# Tuning a minibinder against an Acinetobacter DUF2147 protein

A phenylalanine in a surface loop, directly after a glycine, was the most distinctive residue of the site. Around it lay tyrosines, strand isoleucines and several positively charged side chains. The target was a DUF2147 domain-containing protein from Acinetobacter, and the binder was a helical miniprotein of 81 residues.

Target sequence: MKFSFFMLVGFLFTLFITNASADDIVGKWKLINDKTGFYEANVVISKNSDSTFEGKIDEIYHLPNTKNSKDKCTACTGKLNNHSIIGFPLLTQFVVNPKKSDEYINGFIVDPENGKRYKGLIRVATNSRKLTITGYIGTSILGRTQTWIRSKD

Starting binder sequence: DEEDEDEEDEDEEDEEEDEKLLKKMYKIIEKLKKHSNPENSEEVDYLERQLNYVISDNDYFQEQLEIMLEYLEKILKRYEK

Modelled complex:
Amino acid sequence: MKFSFFMLVGFLFTLFITNASADDIVGKWKLINDKTGFYEANVVISKNSDSTFEGKIDEIYHLPNTKNSKDKCTACTGKLNNHSIIGFPLLTQFVVNPKKSDEYINGFIVDPENGKRYKGLIRVATNSRKLTITGYIGTSILGRTQTWIRSKD
Amino acid sequence: DEEDEDEEDEDEEDEEEDEKLLKKMYKIIEKLKKHSNPENSEEVDYLERQLNYVISDNDYFQEQLEIMLEYLEKILKRYEK
Repeated sequence: MKFSFFMLVGFLFTLFITNASADDIVGKWKLINDKTGFYEANVVISKNSDSTFEGKIDEIYHLPNTKNSKDKCTACTGKLNNHSIIGFPLLTQFVVNPKKSDEYINGFIVDPENGKRYKGLIRVATNSRKLTITGYIGTSILGRTQTWIRSKD
Repeated sequence: DEEDEDEEDEDEEDEEEDEKLLKKMYKIIEKLKKHSNPENSEEVDYLERQLNYVISDNDYFQEQLEIMLEYLEKILKRYEK
């Protein structure tokens, strides 16, 4: 898996996201590589004016002398074709599950490595310090689940 | 010619499992440094910085540390021939 999200530069992070949902998923999160346990990227989740949530890649962590890094999603199609990895809309269209306030549903995850789009399910831990992100295809919940940790500002 | 303290100390302390995992990982880093050479020294430096970065956040969890330890053990095996 490697499109490896790198390069570059720290995001400027002005989180104008207000406390419309005080303990929701809004904020900056560290994505953990499930093969190494190291941090792979920062993602900023924000709430849109239509009450959907989106997550954009803010920063990538990488080995110092890593080469052959790509800074764009060349495998993506449509409007995401050749989209920069920094600022990439990794998570889109999530809404709060009206029956479970710790759950966000109906969203999508796009893997910038291969350009594939997955249905998404997000759960936030009760202390708002961890997210469980599950991506899947079709109706099966045989997707891949990752844990993200809220970043300290 | 007696070098028993680094293992007995771990058995005597009532410490969290996380602290045991962290001690093991830093011991691996030290072993990697002893085996490093000009071709791999950047990898060793990177691994140490990443471990320090995770620890300084103080938000890590046990499964994360277990994955990190397993990964570092694989790297050490490669370095030891």

All structures and binding outcomes here came from computer prediction, not from laboratory measurement.

The starting binder approached that phenylalanine, the target's F38, with its second and third helices, while the loop joining them reached toward the target's strands. Each design added one or two substitutions to the best binder so far, called the incumbent, and was compared with it.

## Y53V and D57I

With Y53V and D57I, the binder was predicted to grip the target far worse. In helix 2, Y53 had lain against the target's Y39 and Y61, hydrogen bonding to the latter. D57 had formed a salt bridge with the target's K30, a hydrogen bond to Y39 and a backbone hydrogen bond with K152. The variant could not be placed reliably. Valine and isoleucine have no polar side-chain groups, which may explain the loss, but the blame could not be divided. The starting binder remained the incumbent.

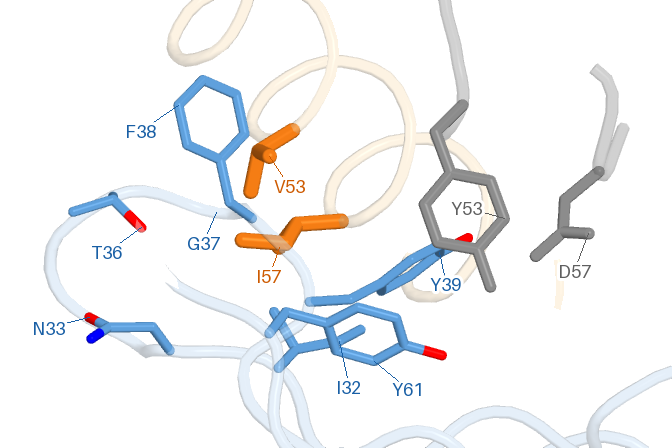
Y53V and D57I laid onto the earlier pose near the target's F38, Y39 and Y61, with old side chains gray, new ones orange and target residues blue. Only one of the repeated predictions is pictured each time, with dashes for its possible hydrogen bonds; the text counts only contacts that most of the models share.

## M68Q

The predicted effect of M68Q was weaker binding. M68, in helix 3, had rested on the target's G37 and F38. Glutamine kept those contacts and added a hydrogen bond to the G37 backbone, while the binder's D57 stopped leaning on the target's Y39. The new bond probably did not repay the cost of putting a polar amide against an aromatic ring. Methionine stayed.

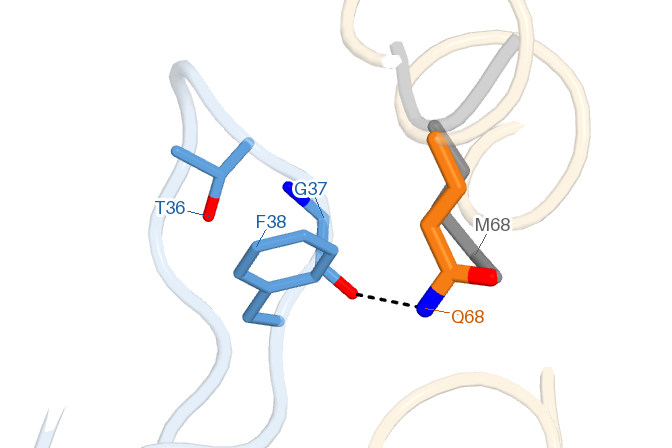
M68Q beside the target's T36, G37 and F38.

## E42V and Q50K

The variant with E42V and Q50K was predicted to bind worse. Both positions lay in helix 2. E42 had only grazed the target's N65, and valine found no lasting contact. Lysine at 50 stayed against the target's F38, as glutamine had, and gained a hydrogen bond to the Y39 backbone. These contacts did not explain the decline, and neither substitution was kept.

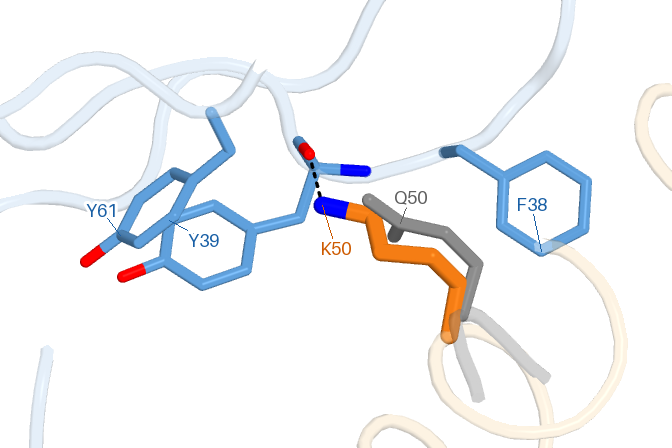
Q50K with the target's F38, Y39 and Y61.

## M68Y

Against the incumbent, M68Y was predicted to make a much poorer binder. Methionine's contacts with the target's G37 and F38 gave way to a complex with no dependable arrangement. A rigid ring may simply not fit where a flexible chain had. Together with M68Q, this suggested that the position preferred something both slender and nonpolar.

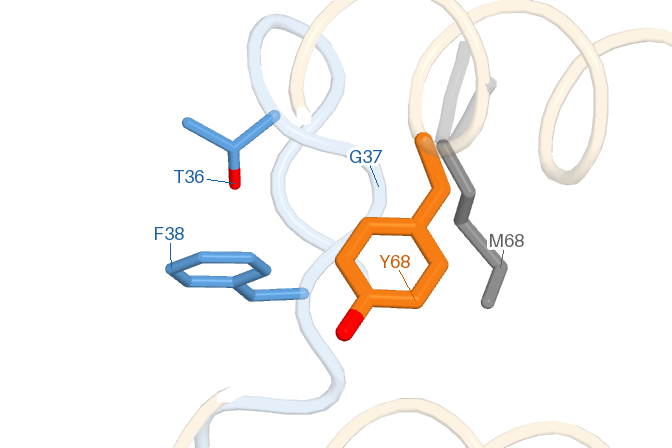
M68Y next to the target's T36, G37 and F38.

## Q64E

Q64E greatly weakened predicted binding. Q64, in helix 3, had touched the target's I32 and G37 and hydrogen bonded to the G37 backbone. With glutamate, the binder found no trustworthy position. The two side chains are almost the same shape, but glutamate is charged and normally cannot donate a hydrogen bond. A plausible reading is that the glutamine amide donated to a backbone carbonyl, which a carboxylate would repel. Glutamine was retained.

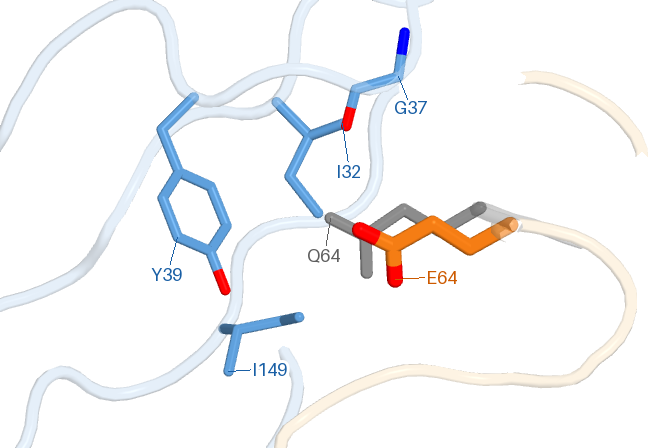
Q64E laid onto the earlier pose, among the target's I32, G37, Y39 and I149.

## D57V and I67F

The variant with D57V and I67F looked, in the prediction, like a far worse binder than the incumbent. Valine removed the carboxylate that had engaged the target's K30 and Y39. Phenylalanine put a large ring in helix 3, where I67 had lain along the target's K35, T36 and G37. No convincing complex emerged. A nonpolar residue at 57 had again accompanied a collapse, although crowding at 67 could also have contributed. The pair was dropped.

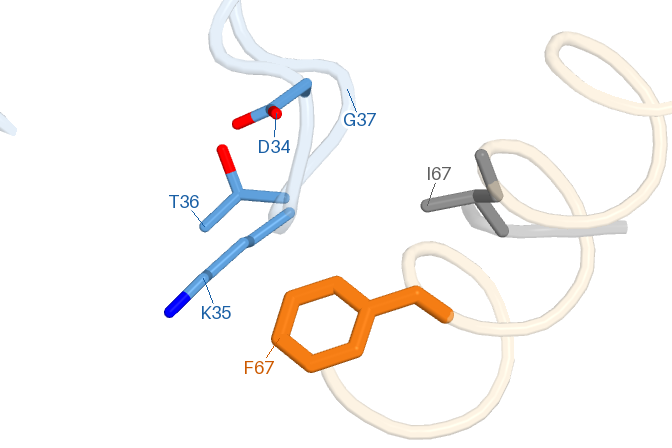
I67F beside the target's loop from D34 to G37.

## L51I

With L51I, the binder was expected to grip the target about as well as before. Leucine at this helix 2 position had only brushed the target's F38, and isoleucine did likewise. Rearranging a nonpolar side chain at the margin of the interface apparently mattered little, and the incumbent stood.

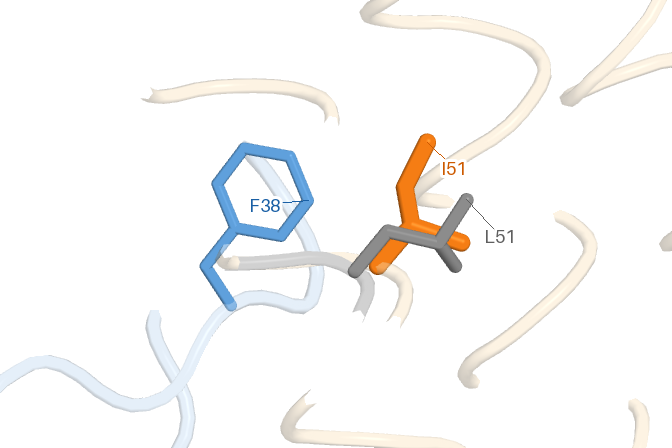
L51I near the target's F38.

## R49V and Q50L

The computed effect of R49V with Q50L was much weaker binding. In helix 2, R49 had made only glancing contact with the target's P64, while Q50 had rested on F38. Leucine might seem a natural partner for that ring, yet the variant had no reliable placement. Valine's poor fit in helices or the loss of a polar group at 50 could have been responsible. Both substitutions were discarded.

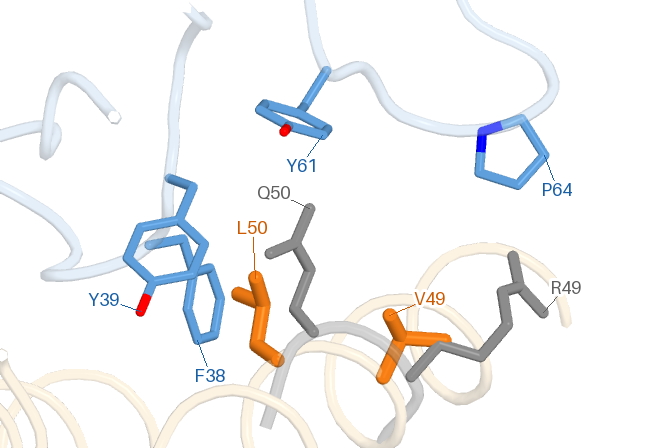
R49V and Q50L laid onto the earlier pose, with the target's F38, Y39, Y61 and P64.

## Y46M and M68R

The variant with Y46M and M68R bound worse in the prediction. In helix 2, Y46 had spread across the target's H62, L63 and P64, whereas methionine reached only L63. Arginine at 68 behaved like the earlier glutamine, touching G37 and F38 and hydrogen bonding to the G37 backbone. Reduced coverage at 46 and a charge beside F38 were both plausible costs. The incumbent was unchanged.

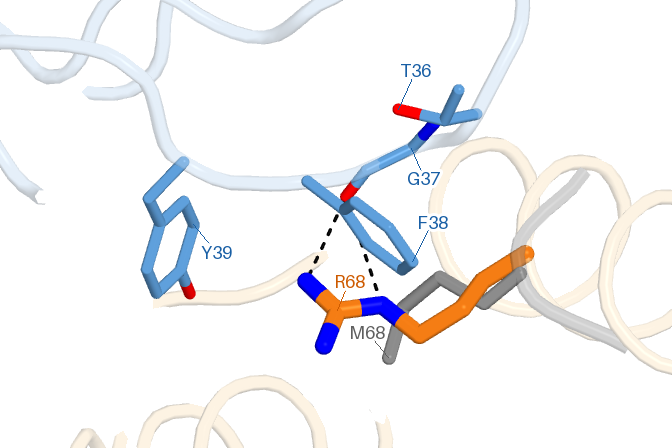
M68R with the target's T36, G37, F38 and Y39.

## F61M and I67V

Against the incumbent, F61M with I67V was predicted to leave a poorer binder. F61, in the binder's connecting loop, had sat on the target's strand residues I32, K130, T147 and I149. Methionine lost I32 but held the others. Valine at 67 kept isoleucine's contacts with K35, T36 and G37. The contacts pointed toward the missing ring at 61, though neither substitution was tested alone. Neither was carried forward.

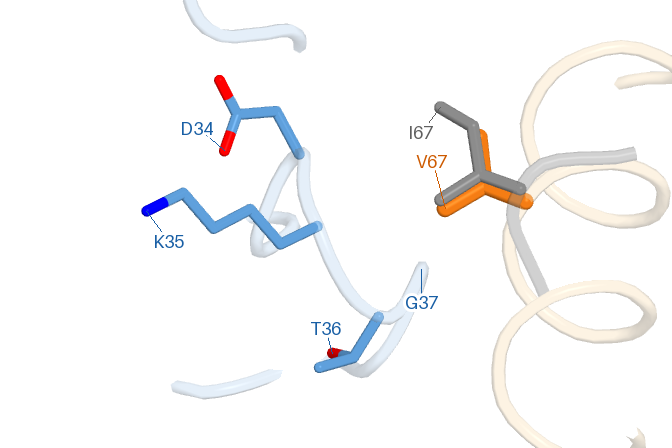
I67V against the target's D34, K35, T36 and G37.

## E7Q and S41K

E7Q and S41K together strengthened predicted binding. Position 7 lay in helix 1 and position 41 in helix 2, and neither touched the target consistently before or after. Contacts therefore offered no explanation. Both substitutions made a very acidic binder less negative, which might have eased repulsion within it. This design became the incumbent, and both were carried forward.

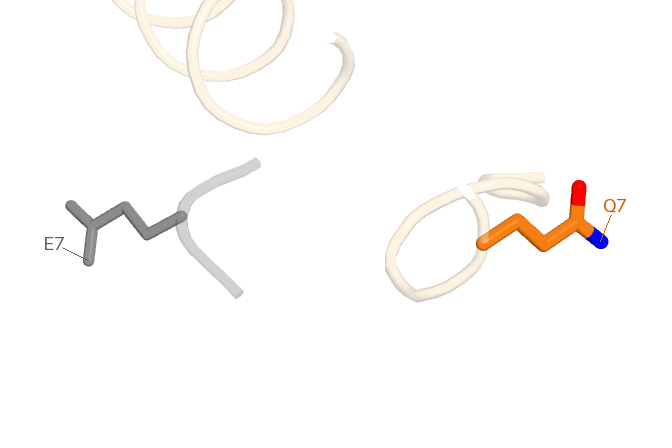
E7Q with the old binder laid onto the new pose and no target residue near enough to draw.

## L72K

The L72K variant looked like a far worse binder than the new incumbent in the prediction. L72, in helix 3, had only skimmed the target's F38, yet with lysine the complex could not be modelled with any certainty. So light a contact hardly accounted for this. Leucine may have helped hold the helices together or completed the nonpolar surroundings of F38. It stayed in place.

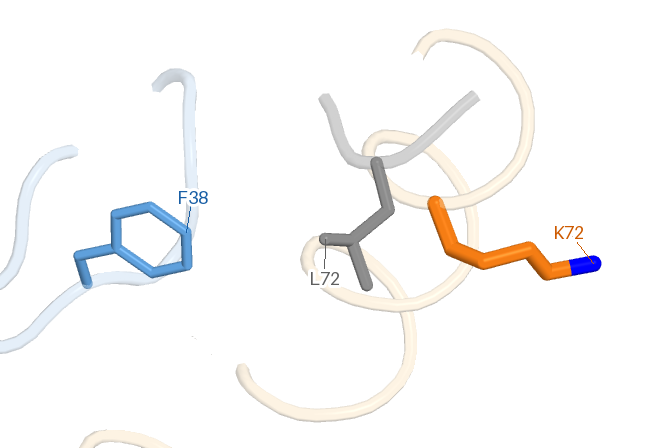
L72K near the target's F38.

## L47P and D59E

With L47P and D59E, the binder was predicted to grip the target worse. Proline still touched the target's F38, as leucine had, although it tends to disturb a helix. In the connecting loop, D59 had formed salt bridges with the target's R129 and K152 and touched I149. Glutamate lost those bridges, instead touching K152 and making a backbone hydrogen bond with K30. The binder's D57 also let go of Y39. Preserving the charge had not preserved the network, though either substitution could have disturbed it. Both were set aside.

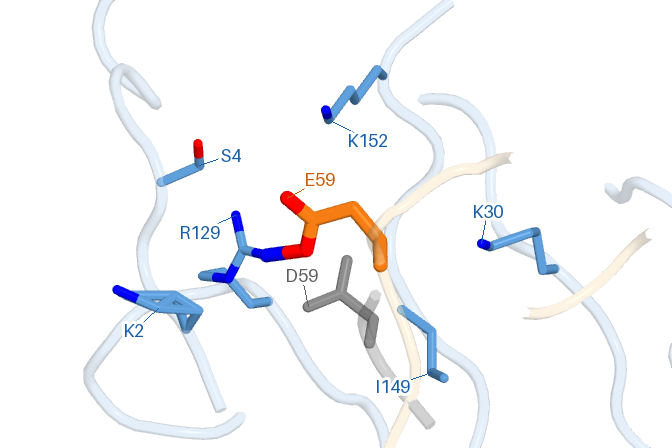
D59E with target residues including K30, R129, I149 and K152.

## Y53E

The predicted effect of Y53E was stronger binding. Glutamate gave up tyrosine's contacts with the target's Y61, stayed against Y39 and formed a salt bridge with K30. The binder's L47 meanwhile eased away from F38. A second carboxylate beside K30, joining that of D57, probably outweighed the lost ring, and it was something the earlier valine could not have supplied. Y53E joined E7Q and S41K in the new incumbent.

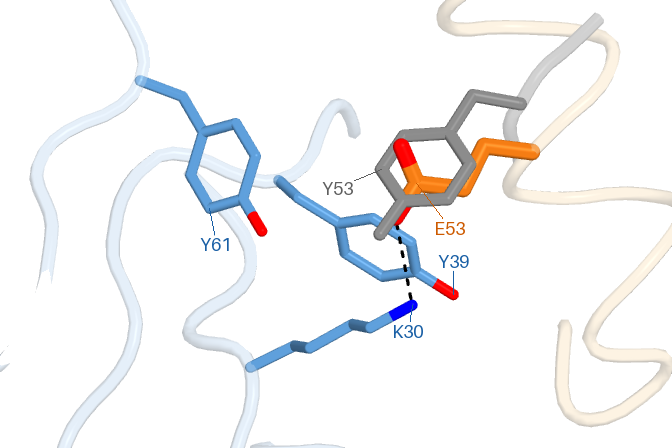
Y53E with the target's K30, Y39 and Y61.

## F61D and L72A

The variant with F61D and L72A was predicted to bind far worse. In this incumbent, F61 had covered the target's I32 and T147, and L72 had settled against F38. Aspartate left both strand residues, touching I149 and forming a salt bridge with K130, while alanine no longer reached the target. The binder's E63 also paired with K130, but E53 lost K30. The new charge pairs seemed poor compensation for removing two nonpolar side chains, and the incumbent held.

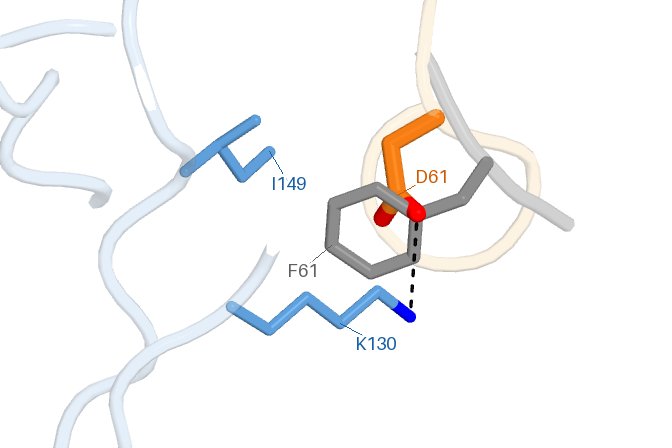
F61D near the target's K130 and I149, with the old binder laid onto the new pose.

## E42K and L47I

Against the incumbent, E42K with L47I was predicted to make a much poorer binder. Lysine grazed the target's P64, where glutamate had had no regular partner, and isoleucine pressed on F38 more than leucine had. Farther along helix 2, however, V54 lost contact with the target's Y39 and D57 lost its hydrogen bond to it. Y46 switched its hydrogen bond from the target's H62 backbone to that of Y61. The helix may have shifted unfavorably, and the pair was not kept.

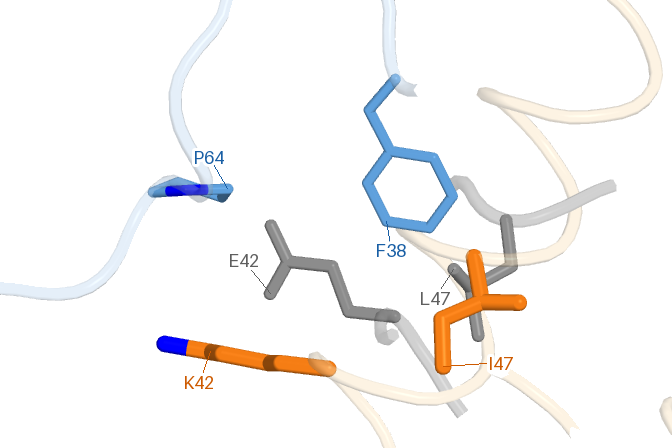
L47I and E42K with the target's F38 and P64.

## I67T

I67T left predicted binding essentially unchanged. Threonine lay along the target's K35, T36 and G37, just as isoleucine and valine had. All three branch close to the backbone, so this fairly polar stretch of loop may have cared more about compact shape than about hydrophobicity. The incumbent kept isoleucine.

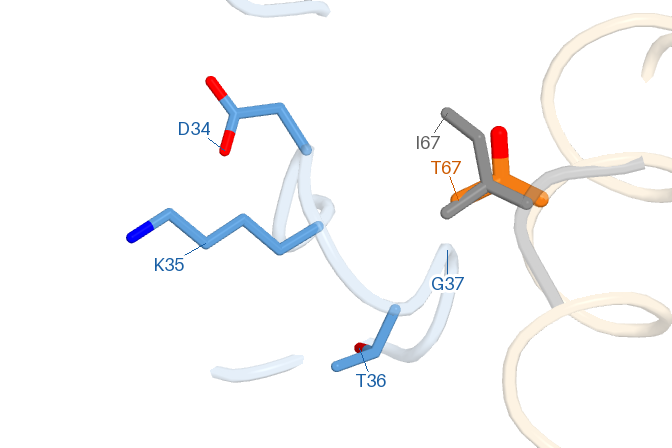
I67T alongside the target's loop from D34 to G37.

## What this target wants from a binder

The best design carried E7Q, S41K and Y53E. It was predicted to bind better than the starting binder, and its interface was modelled with confidence.

Final binder sequence: DEEDEDQEDEDEEDEEEDEKLLKKMYKIIEKLKKHSNPENKEEVDYLERQLNEVISDNDYFQEQLEIMLEYLEKILKRYEK

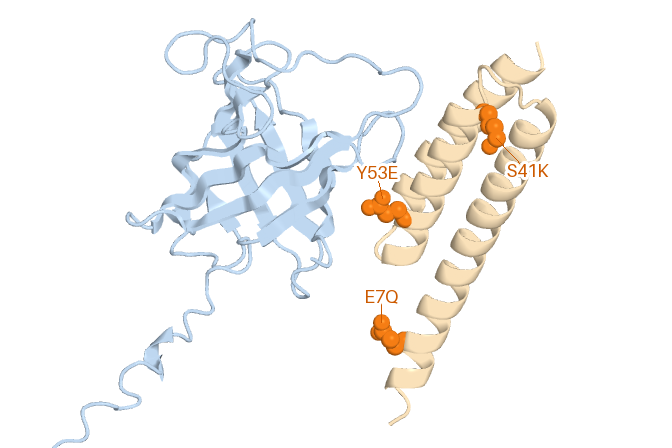
The whole final complex, with the target pale blue, the binder pale orange and side chains that differ from the start as orange spheres.

The predictions favored a largely nonpolar surround for the target's G37 and F38, built from the binder's M68, Y71 and L72, with Q50 contributing from helix 2. They favored the amide of Q64 at the G37 backbone and a compact branched residue at 67. Single substitutions argued against a carboxylate at 64, glutamine or tyrosine at 68, and lysine at 72.

Near the target's K30 and Y39, the predictions favored acids at binder positions 53 and 57, with V54 also resting on Y39. The short acid D59 paired with the target's R129. Aromatic rings covered the flanks, Y46 on the target's H62 to P64 and F61 on I32 and T147. The case for keeping 46, 50, 57, 59 and 61 was less direct, since each was only changed alongside another position.

Above all, the predictions favored preserving this arrangement over simply adding contacts. Several designs gained a hydrogen bond or salt bridge while giving up a nonpolar side chain near F38, and each was expected to bind worse.